# A nanobody against a Bacillales class IV alcohol dehydrogenase

Target, possibly one domain of the enzyme: MTNVISVEELIKNKVKYEKSDDKIITATLAVPSINGNVKLSFTKNDIHDFHDTTKNIDPNLPKNEADELYGNAGYNLVYSIVAEPNLRNKELQEAYGCKEPFEIVKKIFEEGETGDIMDFAFTKAGFKNGKVVEVEDLKN

Starting nanobody: QVQLVESGGGLVQPGRSLRLSCAASGYTLSSSSVAWYRQAPGKQRELVASITGGDETNYADSVKGRFTISRDNGKNTVYLQMNSLKPEDTAVYYCNVAWGLYWGQGTQVTVSS

The predicted pose of the binder on its target:
Amino acid sequence: MTNVISVEELIKNKVKYEKSDDKIITATLAVPSINGNVKLSFTKNDIHDFHDTTKNIDPNLPKNEADELYGNAGYNLVYSIVAEPNLRNKELQEAYGCKEPFEIVKKIFEEGETGDIMDFAFTKAGFKNGKVVEVEDLKN
Amino acid sequence: QVQLVESGGGLVQPGRSLRLSCAASGYTLSSSSVAWYRQAPGKQRELVASITGGDETNYADSVKGRFTISRDNGKNTVYLQMNSLKPEDTAVYYCNVAWGLYWGQGTQVTVSS
Repeated sequence: MTNVISVEELIKNKVKYEKSDDKIITATLAVPSINGNVKLSFTKNDIHDFHDTTKNIDPNLPKNEADELYGNAGYNLVYSIVAEPNLRNKELQEAYGCKEPFEIVKKIFEEGETGDIMDFAFTKAGFKNGKVVEVEDLKN
Repeated sequence: QVQLVESGGGLVQPGRSLRLSCAASGYTLSSSSVAWYRQAPGKQRELVASITGGDETNYADSVKGRFTISRDNGKNTVYLQMNSLKPEDTAVYYCNVAWGLYWGQGTQVTVSS
């Protein structure tokens, strides 16, 4: 059985419950293709930036050009939210021949892994579907 | 070579249903995020529904309760069941994986009386 949340609990634990786009979310994820972990550090604003980028893609572009811009937005999101290893490191960028900084994501992560990192970020930022459900009331 | 093939679109009257399919080759869908987007002429691509490798689903507000995304890993296929179709659902529907890394060619859905 689940209890109705109290006013006292909400007040006492404001930090736990308060929603803020600036709240930093951290996590450590295992990445199979590199036999190692990455650490994420991001906020809801990183997700908003991704959505802002994709909504500004010119709807009249040829499909192949639009597809590339959508893909690049995803790579940029992952590039922005991975805090460790430091993907901005110049020697790393040069070793992998990156012209644009986000290209490092394409070069070290498999596409499925990039998608998984994005999914984790969306989920932790509260973009999950259908979590509000009716609770069956057994009053009698 | 990764290929995504959408099918199941068509012309239907308002209130009817369609089921779209996205079959993949060269890419395994079972552990990947798959999404359906739609695009009407002159409009931005709109996320309609997504399903994670863990089968967690997400829907645009405009389609919640009417559309259902599902996966059949045995067929390497993802579906979009579209019920109670409205004229504003008219668009080309695209399947994509990994949040825009690979896109299908699209299937047209037209809802008109």

## The site

The site was mostly helical. The nanobody's framework met target K55 to Y70, while CDR3 lay against target G71, Y75 and the acidic stretch from E111 to F122. Numbering is sequential along each chain, with no antibody scheme.

Structures and outcomes were all computed, with a prediction model's interface score standing in for experiment. Each mutant was made from, and compared with, the best design so far, called the reference. Replacements always refer to the nanobody.

## CDR3 against the target helices

A98K was far inferior by the score. A98 in CDR3 had only grazed target G115, and the lysine mutant could not be placed with confidence. Although the surface nearby was acidic, a long, charged side chain apparently did not suit this spot.

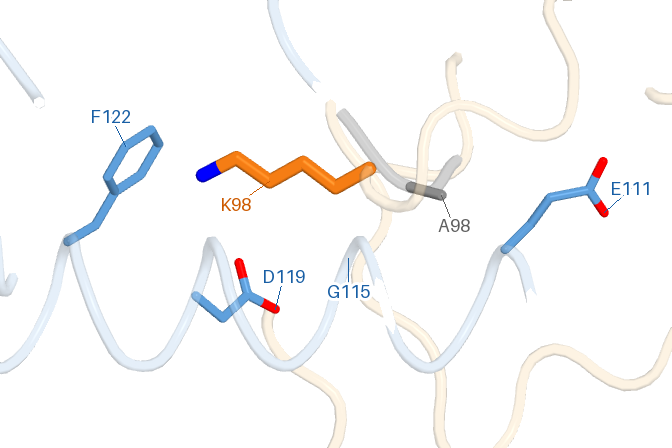
A98K overlaid on the reference pose near target E111, G115, D119 and F122, with the old side chain gray, the new one orange and target residues blue. In every panel, a dashed line is a polar contact in that particular model; the discussion ignores those that don't recur across predictions.

With E56V/T57K/W99Y/L101F, computed binding fell sharply and no reliable pose emerged. The two CDR2 residues had made little contact, but W99 had packed against target M118 and F122 and hydrogen-bonded to D119, while L101 had rested on target G71 and Y75. The CDR3 replacements were therefore the likelier cause.

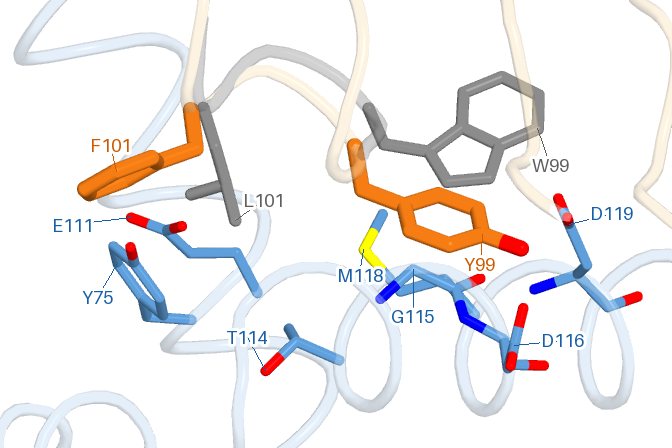
W99Y and L101F overlaid on the reference pose near target Y75, M118 and D119.

S33E/E56Q/W99Y/L101N was much less likely to bind, by the model, which found no convincing arrangement. S33 in CDR1 had hydrogen-bonded to target D119, so glutamate there risked repulsion. The mutant also gave up the tryptophan and made a hydrophobic contact residue polar, and any of these could have mattered.

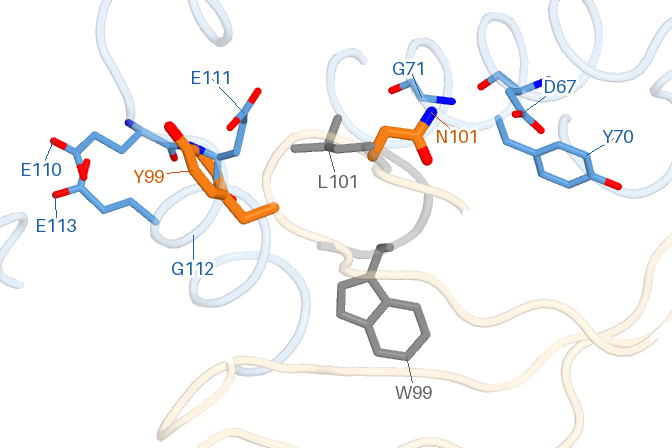
W99Y and L101N overlaid on the reference pose near target Y70, G71 and E111.

T57Y/N58D/G100F/Y102N proved far inferior by the score, and its placement was uncertain. G100 had sat lightly against target D67, Y70 and G71, where a phenyl ring may not have fitted. Y102's packing on target E111 and two peripheral CDR2 residues changed too, so the cause remained open.

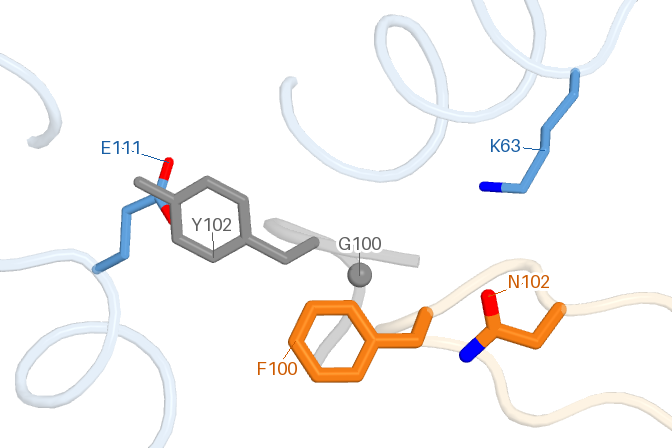
G100F and Y102N with target K63 and E111.

Computed binding dropped steeply for Y27F/Y59D/W99Y/L101F, again without a trustworthy pose. Y27 had brushed target E111 and G112, and Y59 had no lasting contact. W99Y/L101F had now fared badly with two different sets of partners, suggesting that this pair fitted poorly despite preserving aromatic and hydrophobic character.

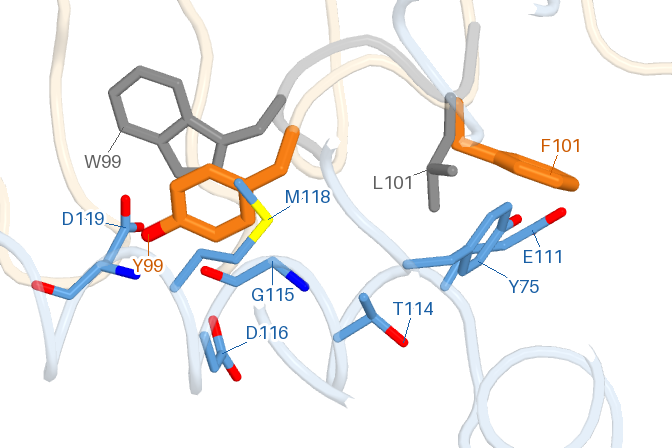
W99Y and L101F overlaid on the reference pose near target Y75, T114, M118 and D119.

## Around target E111 and G115

Y102S was superior by the score and became the reference. The tyrosine had packed against target E111, whereas the serine hydrogen-bonded to it through both side chain and backbone. A small hydroxyl-bearing residue probably let the end of CDR3 settle closer to the carboxylate.

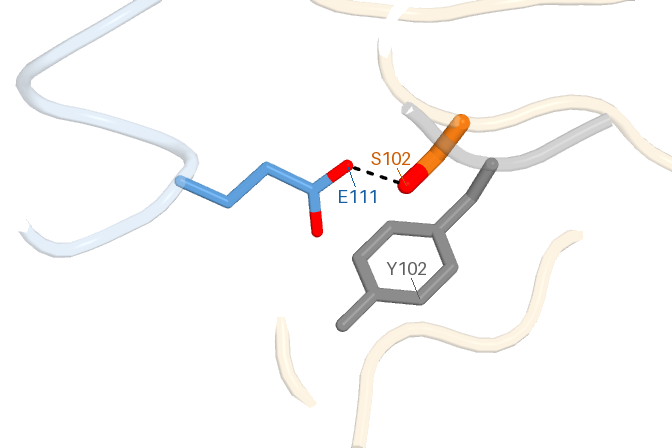
Y102S with target E111.

A98R made binding much less likely, by the model. Alanine had lightly touched target E111, G115 and M118. Arginine packed against target G112 and G115 but formed no salt bridge, and S102 lost its backbone hydrogen bond to target E111. As with lysine, the positive charge may have lacked a well-placed partner.

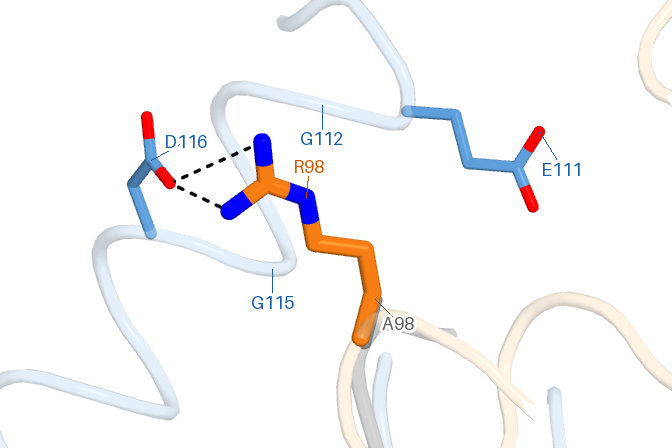
A98R with target E111, G112, G115 and D116.

For L101V/S102L, computed binding went down. In the reference, L101 reached target G71, G74, Y75, E111 and T114, but the shorter valine kept only Y75 and E111. Leucine at 102 exchanged both hydrogen bonds to target E111 for packing. Either loss could have explained the decline.

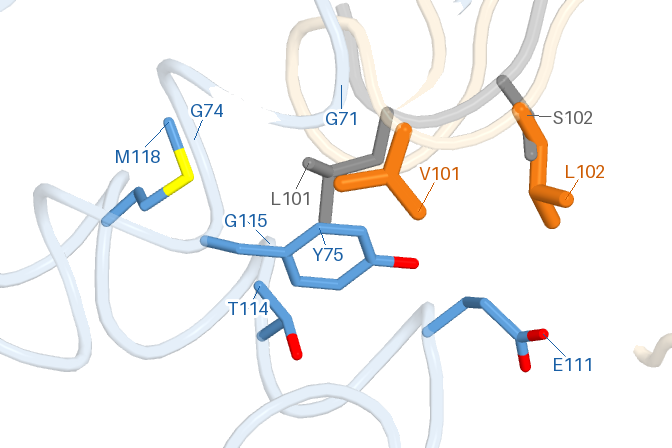
L101V and S102L with target G71, G74, Y75, E111 and T114.

## CDR2 and CDR3 along the acidic helix

T52S/G53N/T57I/A98Y was more likely to bind, by the model, and all four replacements were carried forward. Where G53 had only skimmed target D119, asparagine packed against it and hydrogen-bonded to target D116. Y98 lay on target G112 and G115, whose lack of side chains plausibly left room for a flat ring. Positions 52 and 57 still made little or no contact, and no single replacement could be credited. S102's backbone hydrogen bond disappeared here too, so its loss alone was unlikely to explain the A98R result.

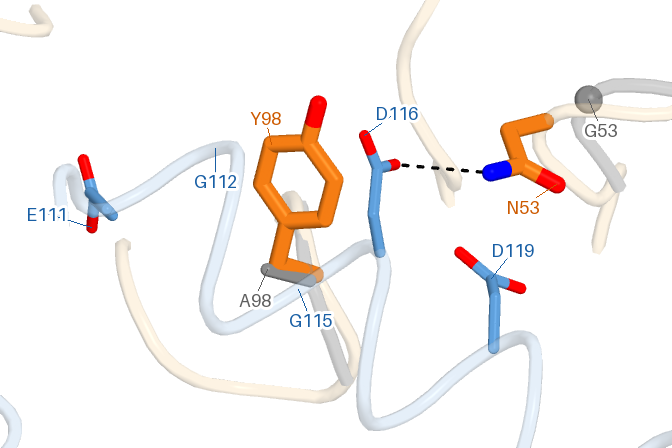
A98Y and G53N with target G112, G115, D116 and D119.

S33R/S52T/N58S/W99V was far inferior by the score and gave no dependable pose. W99 had spanned target M118, D119, F122 and K128, an area valine could hardly cover, and valine could not supply its side-chain hydrogen bond. Arginine may also have been too large for S33's place beside target D119.

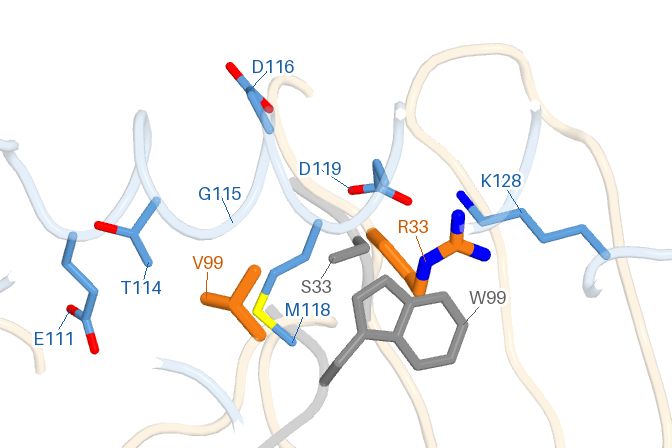
W99V and S33R overlaid on the reference pose near target M118, D119 and K128.

Y98K/L101F sent computed binding far down, leaving the complex poorly defined. It removed the ring from target G112 and G115 and put a bulkier residue into the leucine's niche by target Y75. Lysine at 98 had already done badly alone, so phenylalanine's share was unknown.

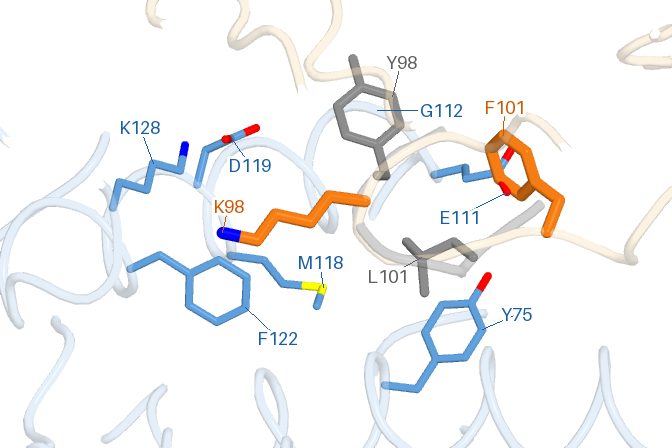
Y98K and L101F overlaid on the reference pose near target Y75, E111 and G112.

By the model, N53F/E56T/L101V/S102H was much less likely to bind, and its position was unresolved. Phenylalanine could not reproduce N53's hydrogen bond to target D116, valine shortened the reach of position 101, and histidine added bulk beside target E111. Their effects could not be separated.

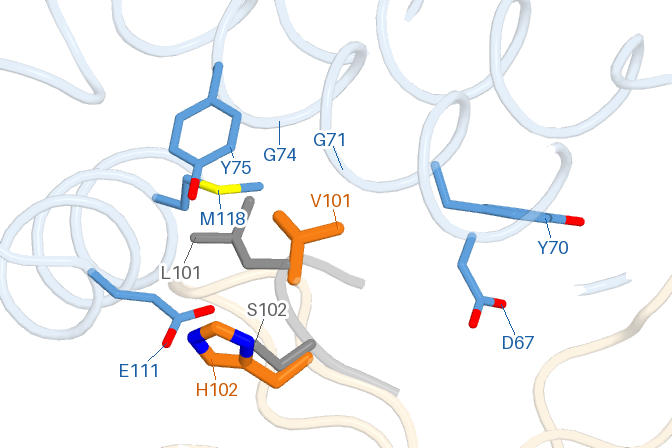
L101V and S102H overlaid on the reference pose near target G71, Y75 and E111.

S31N/E56N/W99M/G100Y came out far inferior by the score, with no credible pose. S31 and E56 had been marginal contacts. Methionine lacked the broad ring and NH donor of W99, and tyrosine may have disrupted the backbone-to-backbone hydrogen bond that G100 made with target G71 in the reference.

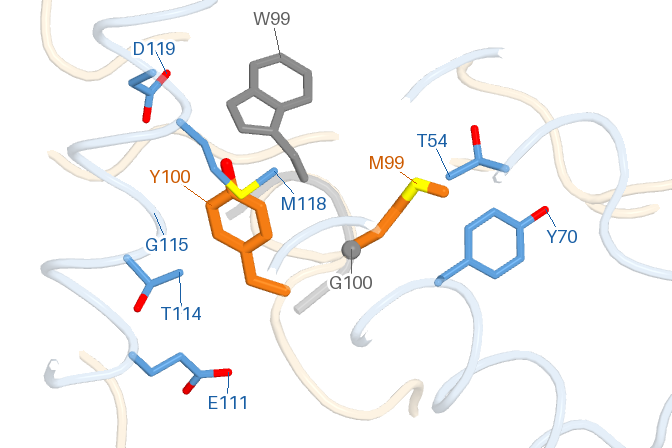
W99M and G100Y overlaid on the reference pose near target Y70, M118 and D119.

Computed binding also fell heavily with N53G/G100N, which the model could not dock confidently. The side chain that had bonded to target D116 was gone, and even a modest residue at 100 may have crowded the close backbone approach to target G71.

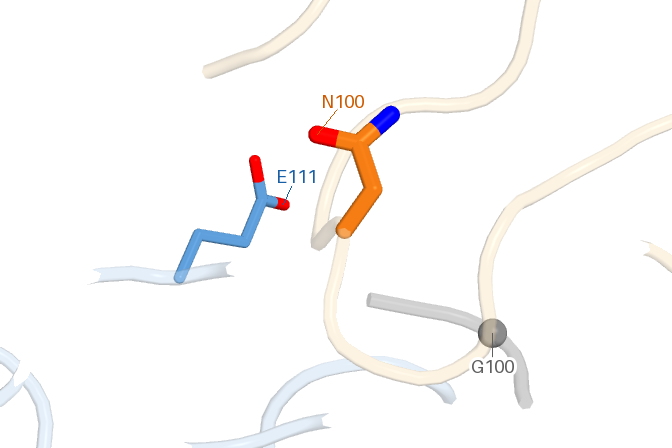
G100N overlaid on the reference pose near target E111.

## The CDR1 and CDR2 rim and the neighbouring CDR3

S32A/N58L was superior by the score and became the reference. Neither position, in CDR1 and CDR2 respectively, touched the target consistently before or after, so the contacts did not explain the gain. An indirect effect on loop shape was possible.

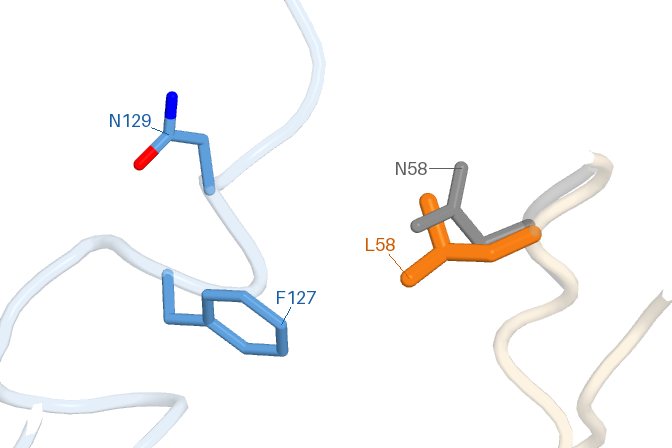
N58L with target F127 and N129.

L58M/Y98W/L101Y/S102D was much less likely to bind, by the model, and had no well-supported pose. Larger rings replaced Y98 and L101, both already packed against the target helices. Aspartate at 102 put a negative charge where serine had hydrogen-bonded to target E111, making repulsion another plausible cause.

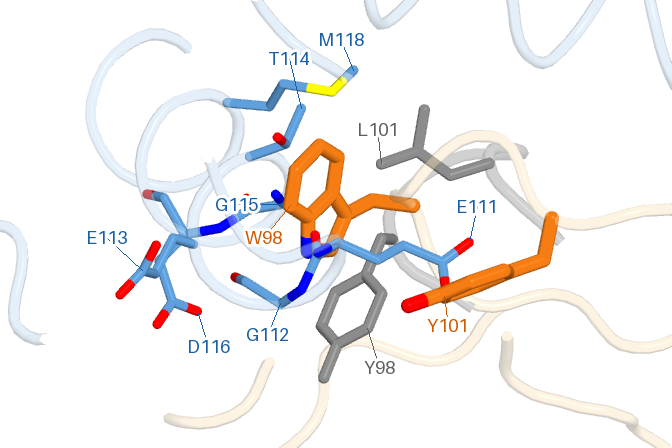
Y98W and L101Y overlaid on the reference pose near target E111, G112, T114 and G115.

G54E/E56D left computed binding essentially unchanged, and the reference was kept. Position 54 stayed out of steady contact. E56 had only brushed target K128 and N129, while D56 packed against K128 and formed a salt bridge with it. W99 meanwhile lost its packing on target D119, which may have offset any benefit from an exposed ion pair.

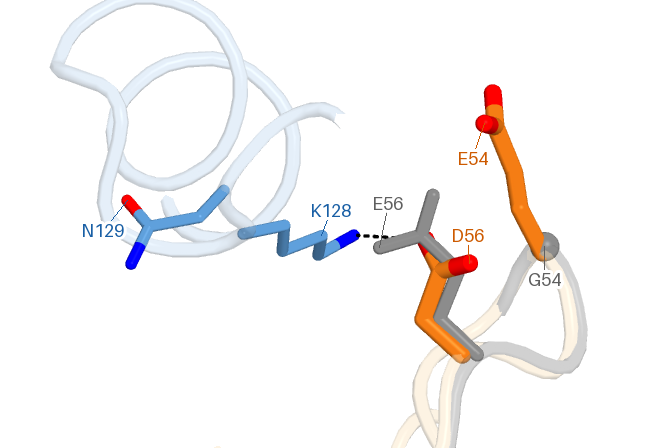
E56D and G54E with target K128 and N129.

N53G/S102Y, which restored two starting residues, was far inferior by the score. Glycine lost the hydrogen bond to target D116 and only grazed D119. Tyrosine both packed against and hydrogen-bonded to target E111, so its contacts showed no obvious defect, although serine had been preferred when tested alone. The result was consistent with a useful role for N53 without isolating it.

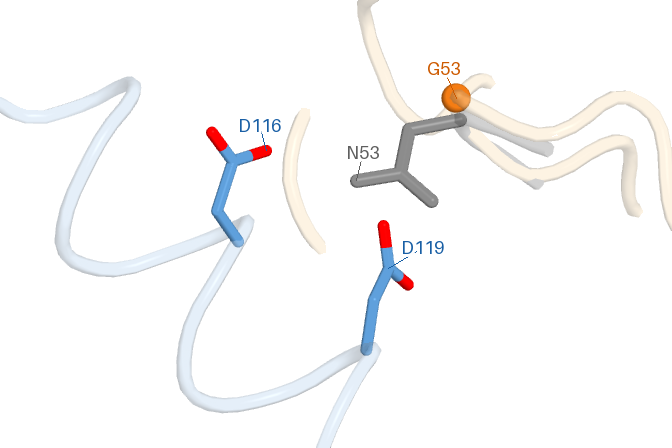
N53G with target D116 and D119.

## The final interface

The best design carried S32A/T52S/G53N/T57I/N58L/A98Y/Y102S. It was far superior to the start by the score, and its interface was predicted with confidence.

Final nanobody: QVQLVESGGGLVQPGRSLRLSCAASGYTLSSASVAWYRQAPGKQRELVASISNGDEILYADSVKGRFTISRDNGKNTVYLQMNSLKPEDTAVYYCNVYWGLSWGQGTQVTVSS

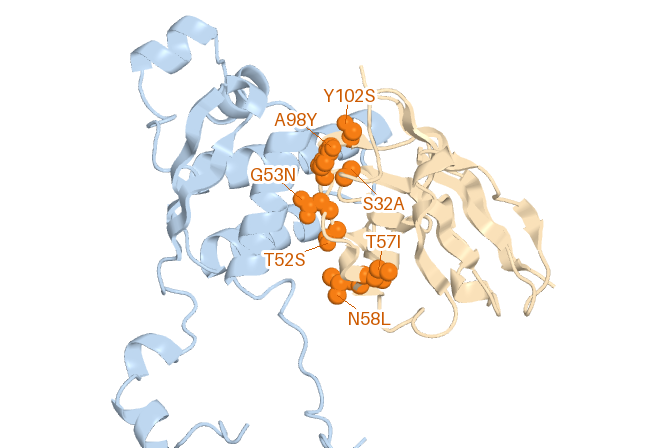
The whole final complex, with the target pale blue, the nanobody pale orange and side chains that differ from the start as orange spheres.

## What the target wants

The predictions favored a CDR3 fitted closely to the helices: Y98 over target G112 and G115, W99 on target M118 and F122 with a hydrogen bond to D119, G100 against the backbone of target G71, and L101 between target Y75 and T114. Every mutant that altered positions 99 to 101 was inferior by the score, though none changed just one residue.

Around this core, the model favored neutral hydrogen-bond donors for the target's acids: Y27 and the small S102 for E111, S33 for D119, and N53 for D116. The framework was never varied but supplied contacts throughout that side of the site. R45 formed a salt bridge with target D67, W103 packed on target D67 and Y70, Y94 and G104 met target K63, and Q39 and Q44 bonded to the target backbone between K55 and P59.

The clearest thing to avoid was lysine or arginine at 98, since each sharply lowered computed binding on its own. With less certainty, the predictions also argued against any side chain at 100, a swap of W99 or L101, and bulky or acidic residues at 33 or 102.